# Side-chain swaps in a minibinder for an expansin-like CBD protein

The target was an expansin-like CBD domain-containing protein from Actinomycetes, possibly a single domain of it.

Target sequence: MRYTMNGIPGLNRLTVISNSRWPVKQVSIKGTNTGWLPMLRDVGMTFTTAALLEGQALSIKVVDTHDRTVTSNDVFPANWSFGQTATAPGF

Starting binder: SRRRMRLLERLFKLILSVNSDLGKPNPSSVKYVEDAVKKMGDDERAEYVILFAKKLLRYLEFLKDDDDDEEFRRKIDESSERIRRGLEEVERA

Predicted structure:
């Protein structure tokens, strides 16, 4: 899995590059101070939440169209910056 | 425009208030956004606040469609209405 967090303060845009044979169905994100939040697909492989995530370690959950799930816990450290890419084990 | 800028400031504060309901309040995340907004010029800040309000409305509708909890849905509707009203006031000013 490869994730890139883009955007500006308050307005995040997560790019998800999956290694699944099947398309991404759902993406969820969890900050240190949030629960699991579903992300709204914006354009193509980009996803967003209106929740503030700055200053929090981030975990990402990806579900494909065959209901296979990958969870990448704390894949972004709390000191992440916009433009940062993170990688984790795939499907 | 002094009225428009006042309405934008009210809308921005409302956005941050509604955002705290999406998760636990995080003072450092709020401060990060507030500090970024302070560095913007008036036109840039207006575009930012309007864009944020519109993205928040889209996200709130998305959350409501995904959750059957009546209390949560009612809170989403109330927050969305307040934000829509704030956007209309800014656009009319």
């Amino acid at each position: 899995m490869r994730y890139t967090m883009n955007g500006i303060p308050g307005l995040n845009r997560l790019t998800v590059i999956s290694n699944s044979r099947w398309p991404v169905k759902q993406v969820s994100i969890k900050g240190t101070n949030t629960g699991w939040l579903p992300m709204l697909r914006d354009v193509g492989m980009t996803f967003t939440t209106a929740a503030l995530l700055e200053g929090q370690a981030l975990s990402i959950k990806v579900v494909d169209t065959h209901d296979r799930t990958v969870t990448s816990n704390d894949v972004f450290p709390a000191n992440w910056s916009f433009g940062q890419t993170a990688t984790a084990p795939g499907f | 425009s002094r009225r428009r800028m006042r309405l934008l400031e009210r809308l921005f504060k409302l956005i941050l208030s509604v955002n705290s309901d999406l998760g636990k309040p995080n003072p450092s995340s709020v401060k990060y956004v507030e500090d970024a907004v302070k560095k913007m010029g008036d036109d840039e800040r207006a575009e930012y606040v309007i864009l944020f309000a519109k993205k928040l409305l889209r996200y709130l509708e998305f959350l409501k469609d995904d959750d059957d909890d009546e209390e949560f849905r009612r809170k989403i509707d109330e927050s969305s209405e307040r934000i829509r009203r704030g956007l209309e006031e800014v656009e009319r000013a």

All structures and binding effects here are model predictions, and experiments might show something different.

## Round 1

With N19→K, L51→F, F62→H and L63→V, the binder was predicted to bind less tightly than the starting design, which remained the reference. On helix 1, N19 had hydrogen-bonded to the target's backbone at A50 and L52. Lysine reached G10 and A50 instead and stopped packing against A51. On helix 3, the shorter V63 nearly lost the target's P38, while H62 put a polar ring against P38 and L40. Any of these could have contributed.

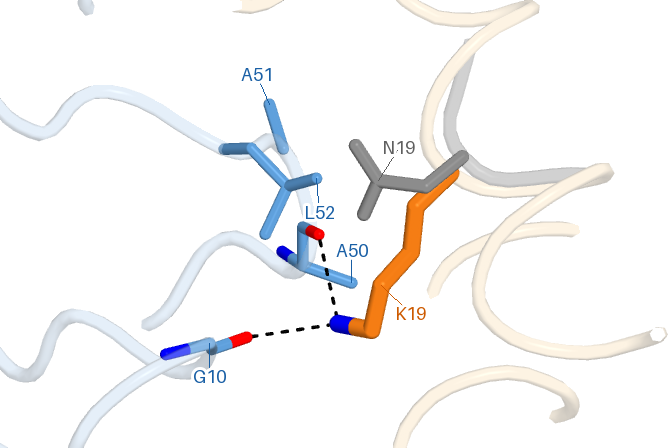
Binder swap N19→K beside target G10, A50, A51 and L52, with the old side chain gray, the new one orange and target residues blue. These views use one predicted model apiece and draw its polar contacts as dashes; the discussion ignores those that don't recur across predictions.

## Round 2

For N26→D, F52→L, R58→L and Y59→H, the predicted binding outlook was strongly negative. The model could not place this binder reliably, so the new contacts were unknown. In the reference, these helix 3 residues had done plenty: F52 lay against target G10 and L11, R58 formed a salt bridge with D42, and Y59 hydrogen-bonded to T49 and the P38 backbone.

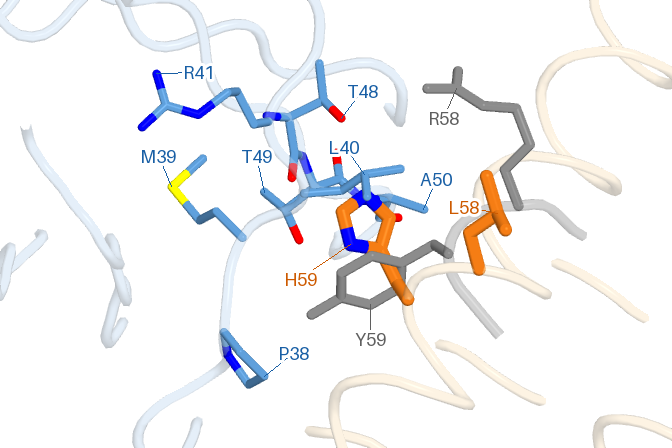
Binder swaps Y59→H and R58→L with the target's P38 to R41 and T48 to A50.

## Round 3

In the model, L56→I and Y59→I appeared to leave the binder much worse at binding. Binder residue 56 kept its contact with target A50. I59 packed against the target's L40, T49 and A50, but a hydrocarbon side chain could not replace tyrosine's hydrogen bonds to P38 and T49. That loss seemed the likelier cause.

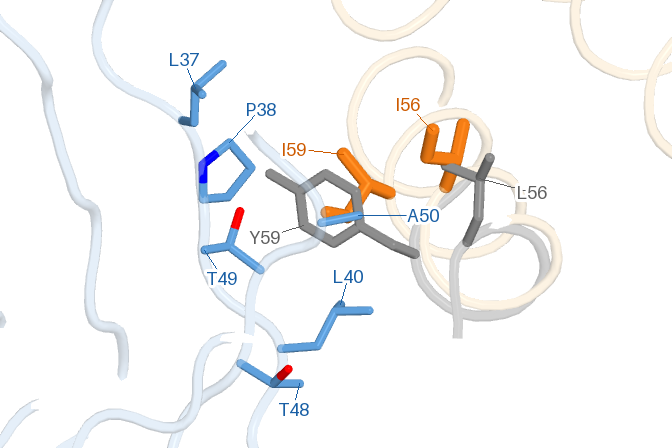
Binder swaps Y59→I and L56→I near target L37, P38, L40, T49 and A50.

## Round 4

Relative to the reference, V30→M, Y32→H, L51→G and F62→P seemed to strongly disfavor complex formation. No trustworthy bound arrangement emerged. The swaps removed the side chains that had covered the target's L11 and its P38 to L40 stretch. Glycine and proline also tend to destabilize helices, so helix 3 itself may have suffered.

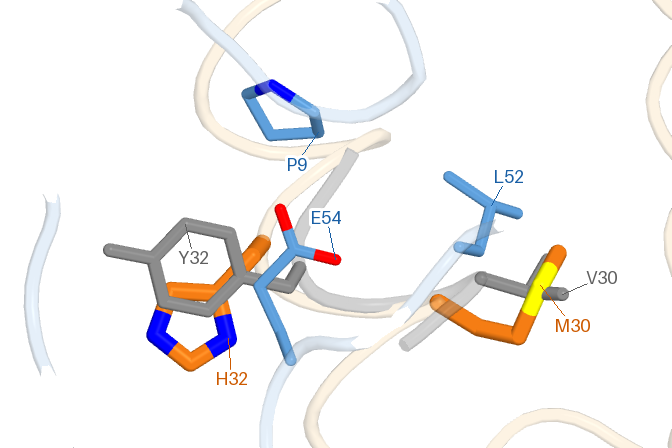
Binder swaps Y32→H and V30→M with target P9, L52 and E54.

## Round 5

The V33→I, F62→D variant was predicted to bind far less tightly than the reference. F62 had spread across target P38, M39 and L40, whereas aspartate touched only L40 and brought a charge to a greasy patch. On helix 2, I33 kept valine's partners, target P9 and L52, but nearby binder residues S29 and Y32 lost packing contacts. The extra bulk may have nudged that helix.

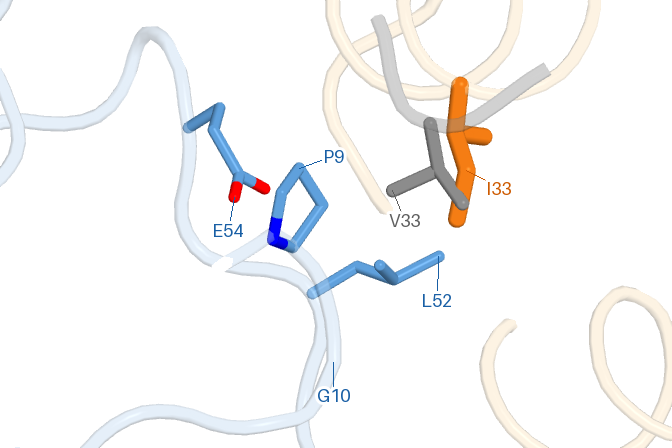
Binder swap V33→I next to target P9, G10, L52 and E54.

## Round 6

Y32→M with Y59→H gave a sharply negative outlook for binding in the model. M32 still rested on the target's P9 and E54. H59, however, kept only a contact with target A50 and lost the hydrogen bonds to P38 and T49. Histidine can form such bonds, so its reach or geometry was probably unsuitable here.

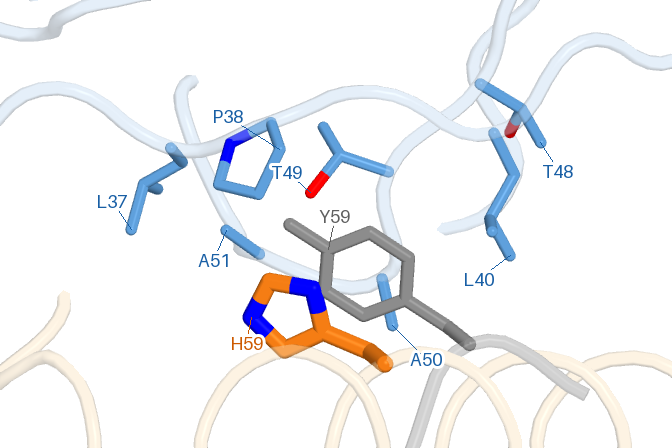
Binder swap Y59→H near target L37, P38, L40 and T48 to A51.

## Round 7

As modelled, V30→L, V33→A, F62→V and D66→E left the binder better at binding, and this design became the reference. The longer E66 packed against target P38, which aspartate had only grazed. Yet V62 covered less than phenylalanine, A33 withdrew from target P9 and L52, and L30 remained peripheral. Smaller side chains may have let the helices settle more comfortably, but the contacts did not clearly explain the gain.

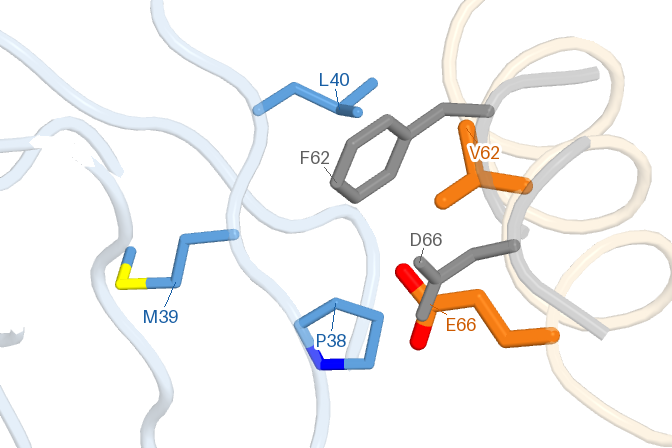
Binder swaps F62→V and D66→E beside target P38, M39 and L40.

## Round 8

Compared with the new reference, L22→S, K24→S, Y32→N and F52→L seemed to weigh heavily against complex formation. S22 gave up leucine's contact with target A51, and S24 lost the main-chain hydrogen bond to N33. Binder N19 also lost its hold on A50 and A51. Leucine at binder position 52 touched target G10 and L11 but no longer the target's L52. The damage looked spread across several sites.

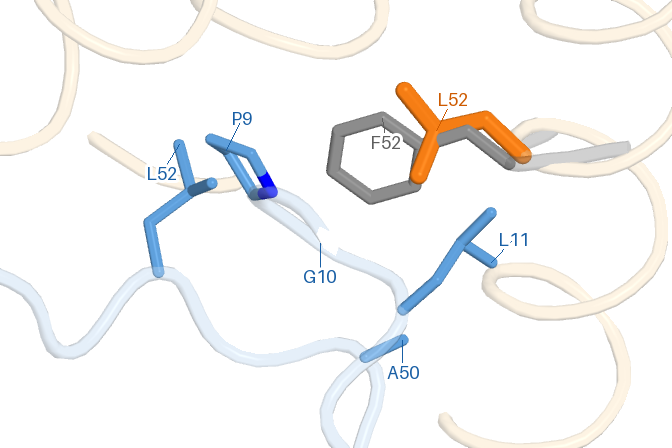
Binder swap F52→L among target P9, G10, L11, A50 and L52.

## Round 9

The binder carrying F52→W and Y59→Q was predicted to bind more tightly, and it took over as the reference. Where phenylalanine had touched target G10 and L52, tryptophan also packed against P9, L11 and A50, and it hydrogen-bonded to the backbone of G10 and A50. A broad ring with an NH donor plausibly suited this junction of two loops, with its hydrophobic groups and available backbone.

Q59 gave up tyrosine's packing but preserved the hydrogen bonds to target P38 and T49, adding one to the A50 backbone. Both swaps made chemical sense, and neither was tested alone.

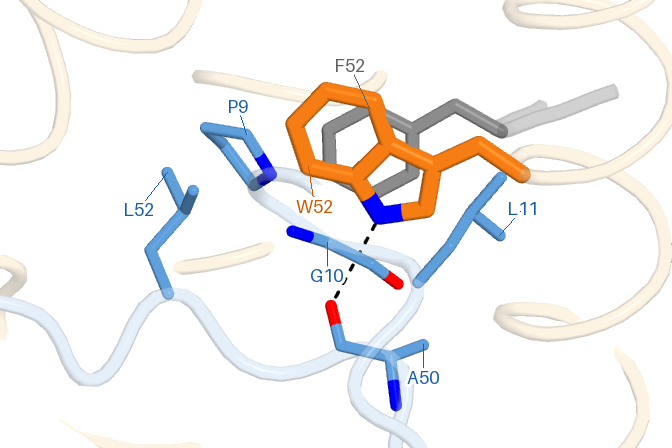
Binder swap F52→W among target P9, G10, L11, A50 and L52.

## Round 10

For N26→T, S28→K, R58→A and V62→M, the computed binding outlook was positive, and the set was carried forward as the reference. In the loop before helix 2, N26 had only skimmed the target. T26 hydrogen-bonded to the target's E54 backbone and packed against G55. Flexible, nonpolar M62 added target M39 to valine's contacts with P38 and L40. These looked like the useful changes, since K28 hardly engaged and A58 simply kept the contact with L40.

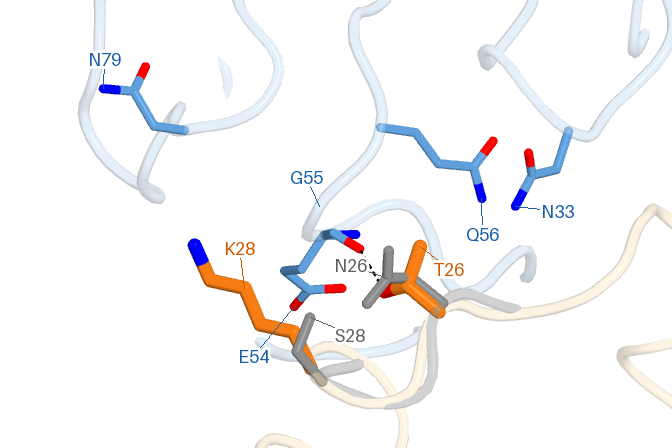
Binder swaps N26→T and S28→K near target N33, E54, G55, Q56 and N79.

## Round 11

In the model, K24→L, P25→Y, L51→V and Q59→N made the binder considerably worse at binding. Asparagine, a methylene shorter than glutamine, kept the backbone bonds to target P38 and A50 but missed T49. The binder's loop also shifted its contacts, with L24 leaving target N33 for L37 and L52, while N19 lost its bond to A50. Either disturbance could have been costly.

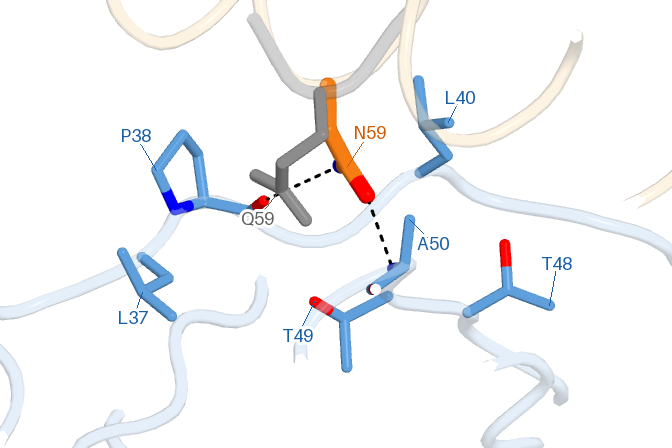
Binder swap Q59→N near target L37, P38, L40, T49 and A50.

## Round 12

Relative to the reference, Y32→Q, L51→K, A58→D and E66→L seemed to leave complex formation about unchanged, and they were not kept. Q32, K51 and L66 retained their predecessors' contacts with target E54, L11 and P38, respectively, while D58 only brushed L40. These positions appeared permissive, perhaps because a long polar side chain can pack with its carbon stem and leave its tip in water.

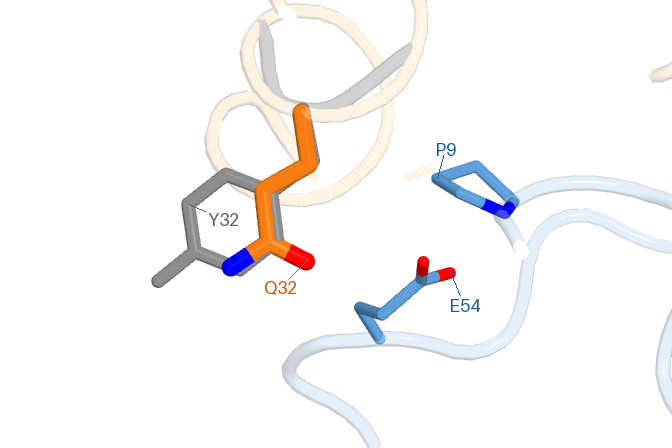
Binder swap Y32→Q beside target P9 and E54.

## Round 13

The L51→V, L63→M variant was predicted to bind about as tightly as the reference, which stayed in place. V51 still met target L11, and M63 extended from target L37 to P38 without evident benefit. The result also suggested that L51→V had not been the main problem in round 11.

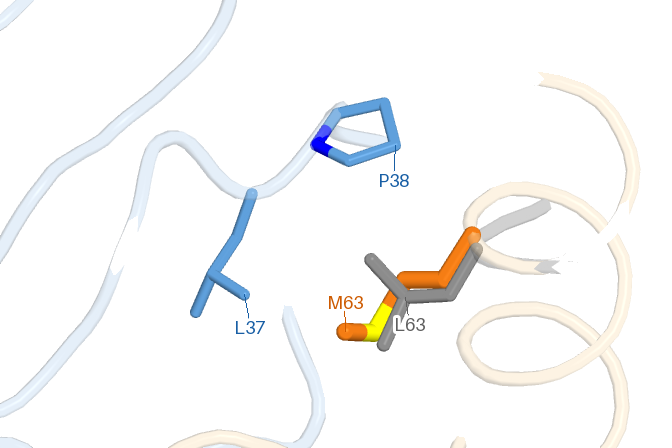
Binder swap L63→M against target L37 and P38.

## Round 14

With A33→I, K55→Q, Q59→Y and E66→R, the modelled prospects for binding fell steeply. The restored tyrosine bonded to the target's P38 backbone, but glutamine's bonds to T49 and A50 were gone. Q55 gained a hydrogen bond to target T48, and R66 stayed on P38. I33 packed against target P9 and L52 while binder W52 lost P9 and S29 lost L52, hinting at crowding, as in round 5.

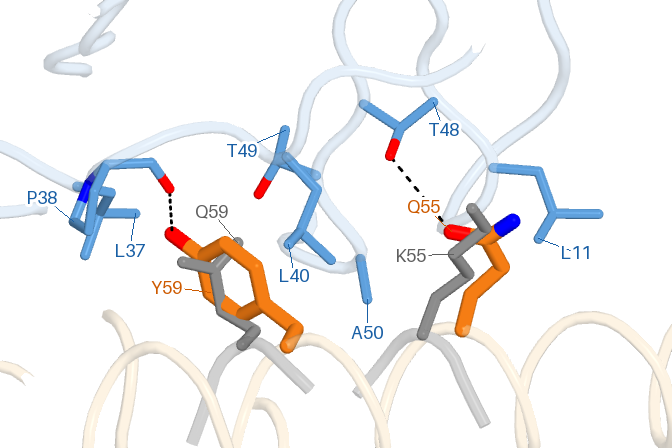
Binder swaps Q59→Y and K55→Q near target L11, P38, T48, T49 and A50.

## Round 15

M40→L and Q59→F appeared, in this model, to leave the binder worse at binding. Binder loop residue 40 had scarcely reached target I8 to begin with, which pointed toward position 59. Phenylalanine lay against target L37 and P38 but made none of glutamine's hydrogen bonds. Binder L22 and L63 both lost L37, so the ring may have displaced existing packing too.

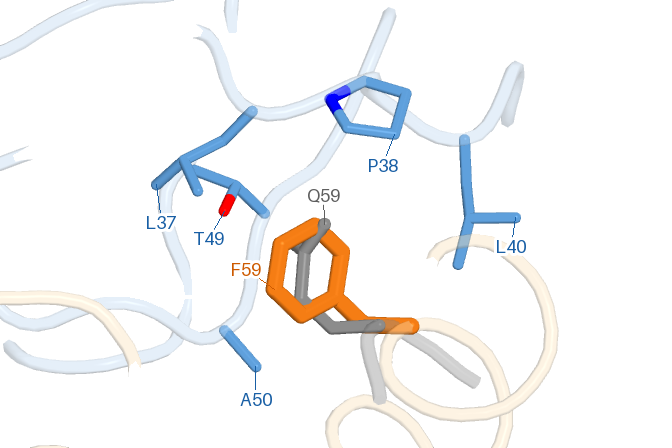
Binder swap Q59→F near target L37, P38, L40, T49 and A50.

## Round 16

Against the reference, L22→F, K24→F, K28→T and L56→M seemed neither to favor nor to hinder complex formation, and none was adopted. F22 lost leucine's contacts with target L37 and A51, but F24 took over both and added T34. T28 packed against target E54 and G55, and M56 stayed on A50. One hydrophobic residue apparently stood in for another over the same patch.

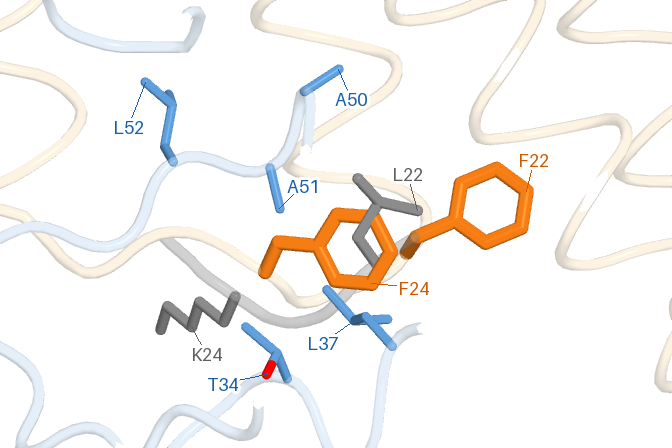
Binder swaps K24→F and L22→F near target T34, L37, A50, A51 and L52.

## Round 17

The S29→T, E66→P variant was predicted to bind less tightly than the reference. T29 hydrogen-bonded to the target's E54 backbone, but binder T26 lost its own bond there and P25 came off target L52. P66 no longer held target P38, and proline may have distorted that end of helix 3. The two effects could not be separated.

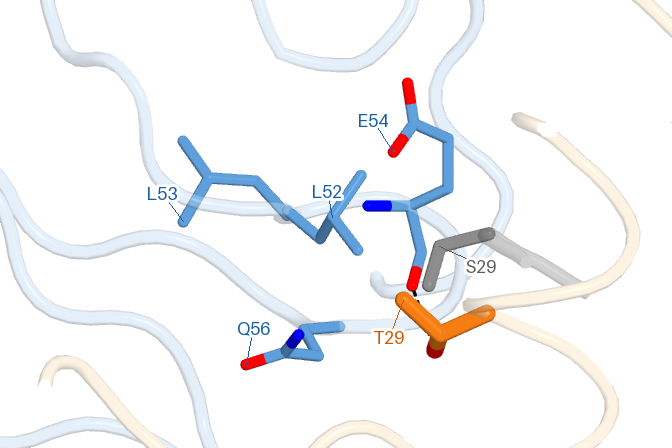
Binder swap S29→T beside target L52, L53, E54 and Q56.

## Round 18

For Y32→F and A36→Q, the predicted binding outlook was neutral, so the reference stood. F32 packed against target E54 as tyrosine had, suggesting that the hydroxyl was dispensable. Q36 reached from helix 2 to target I8 and P9, but the added contact brought no apparent advantage.

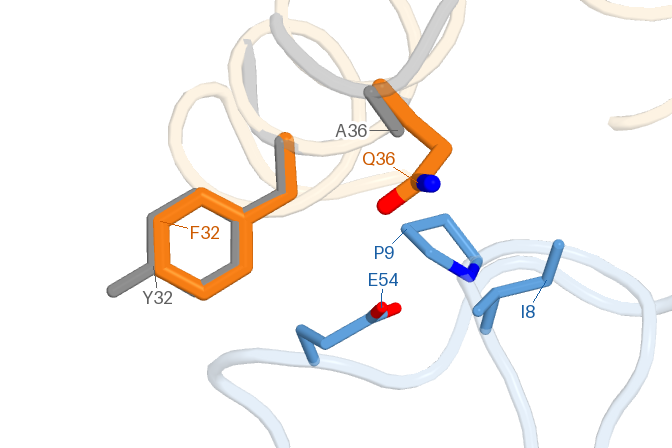
Binder swaps Y32→F and A36→Q with target I8, P9 and E54.

## The final design

The best design was the one from round 10. It differed from the start by N26→T, S28→K, V30→L, V33→A, F52→W, R58→A, Y59→Q, F62→M and D66→E. It was predicted to bind far better than the starting binder, with a confidently modelled interface.

Final binder: SRRRMRLLERLFKLILSVNSDLGKPTPKSLKYAEDAVKKMGDDERAEYVILWAKKLLAQLEMLKDEDDDEEFRRKIDESSERIRRGLEEVERA

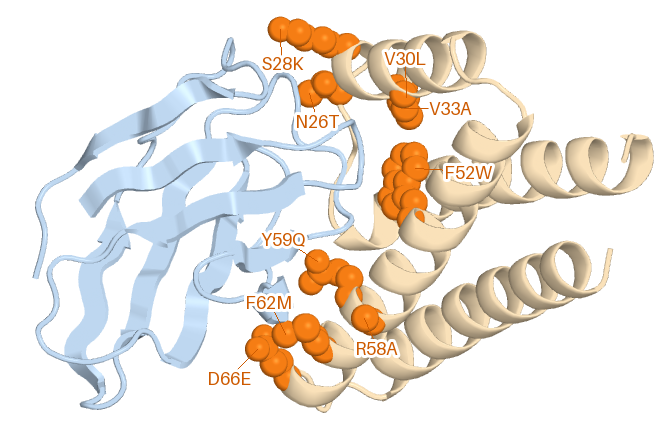
The whole final complex, with the target pale blue, the binder pale orange and side chains that differ from the start as orange spheres.

## What this target wants from a binder

The predictions favored hydrophobic packing combined with hydrogen bonds to the target's loop backbone. Because the swaps came in groups, the preferences at individual positions are inferences.

Helix 3 carried the core. Binder position 52 favored tryptophan, bridging the target's P9 to L11 loop and its A50 and L52, with binder Y48 alongside. Position 59 favored glutamine, which could bond to target T49 and the P38 and A50 backbone together. Every modelled complex that lost the bond from position 59 to T49 fared worse. Position 62 suited a nonpolar side chain, such as methionine, over target P38 to L40.

Elsewhere, the favored designs kept binder N19 bonded to the target's A50 and L52 backbone, T26 bonded to the E54 backbone, and a hydrophobic residue at 22 or 24 covering target L37 and A51. Small residues at binder positions 29 and 33 looked safest. Positions 32, 36, 51 and 58 tolerated some quite different side chains, and the starting salt bridge to target D42 was not needed.

The predictions argued against leucine at binder position 52, histidine, asparagine or purely hydrophobic residues at 59, aspartate at 62, isoleucine at 33, and proline in helix 3. Extra contacts alone often brought no predicted gain, especially when neighboring residues lost theirs.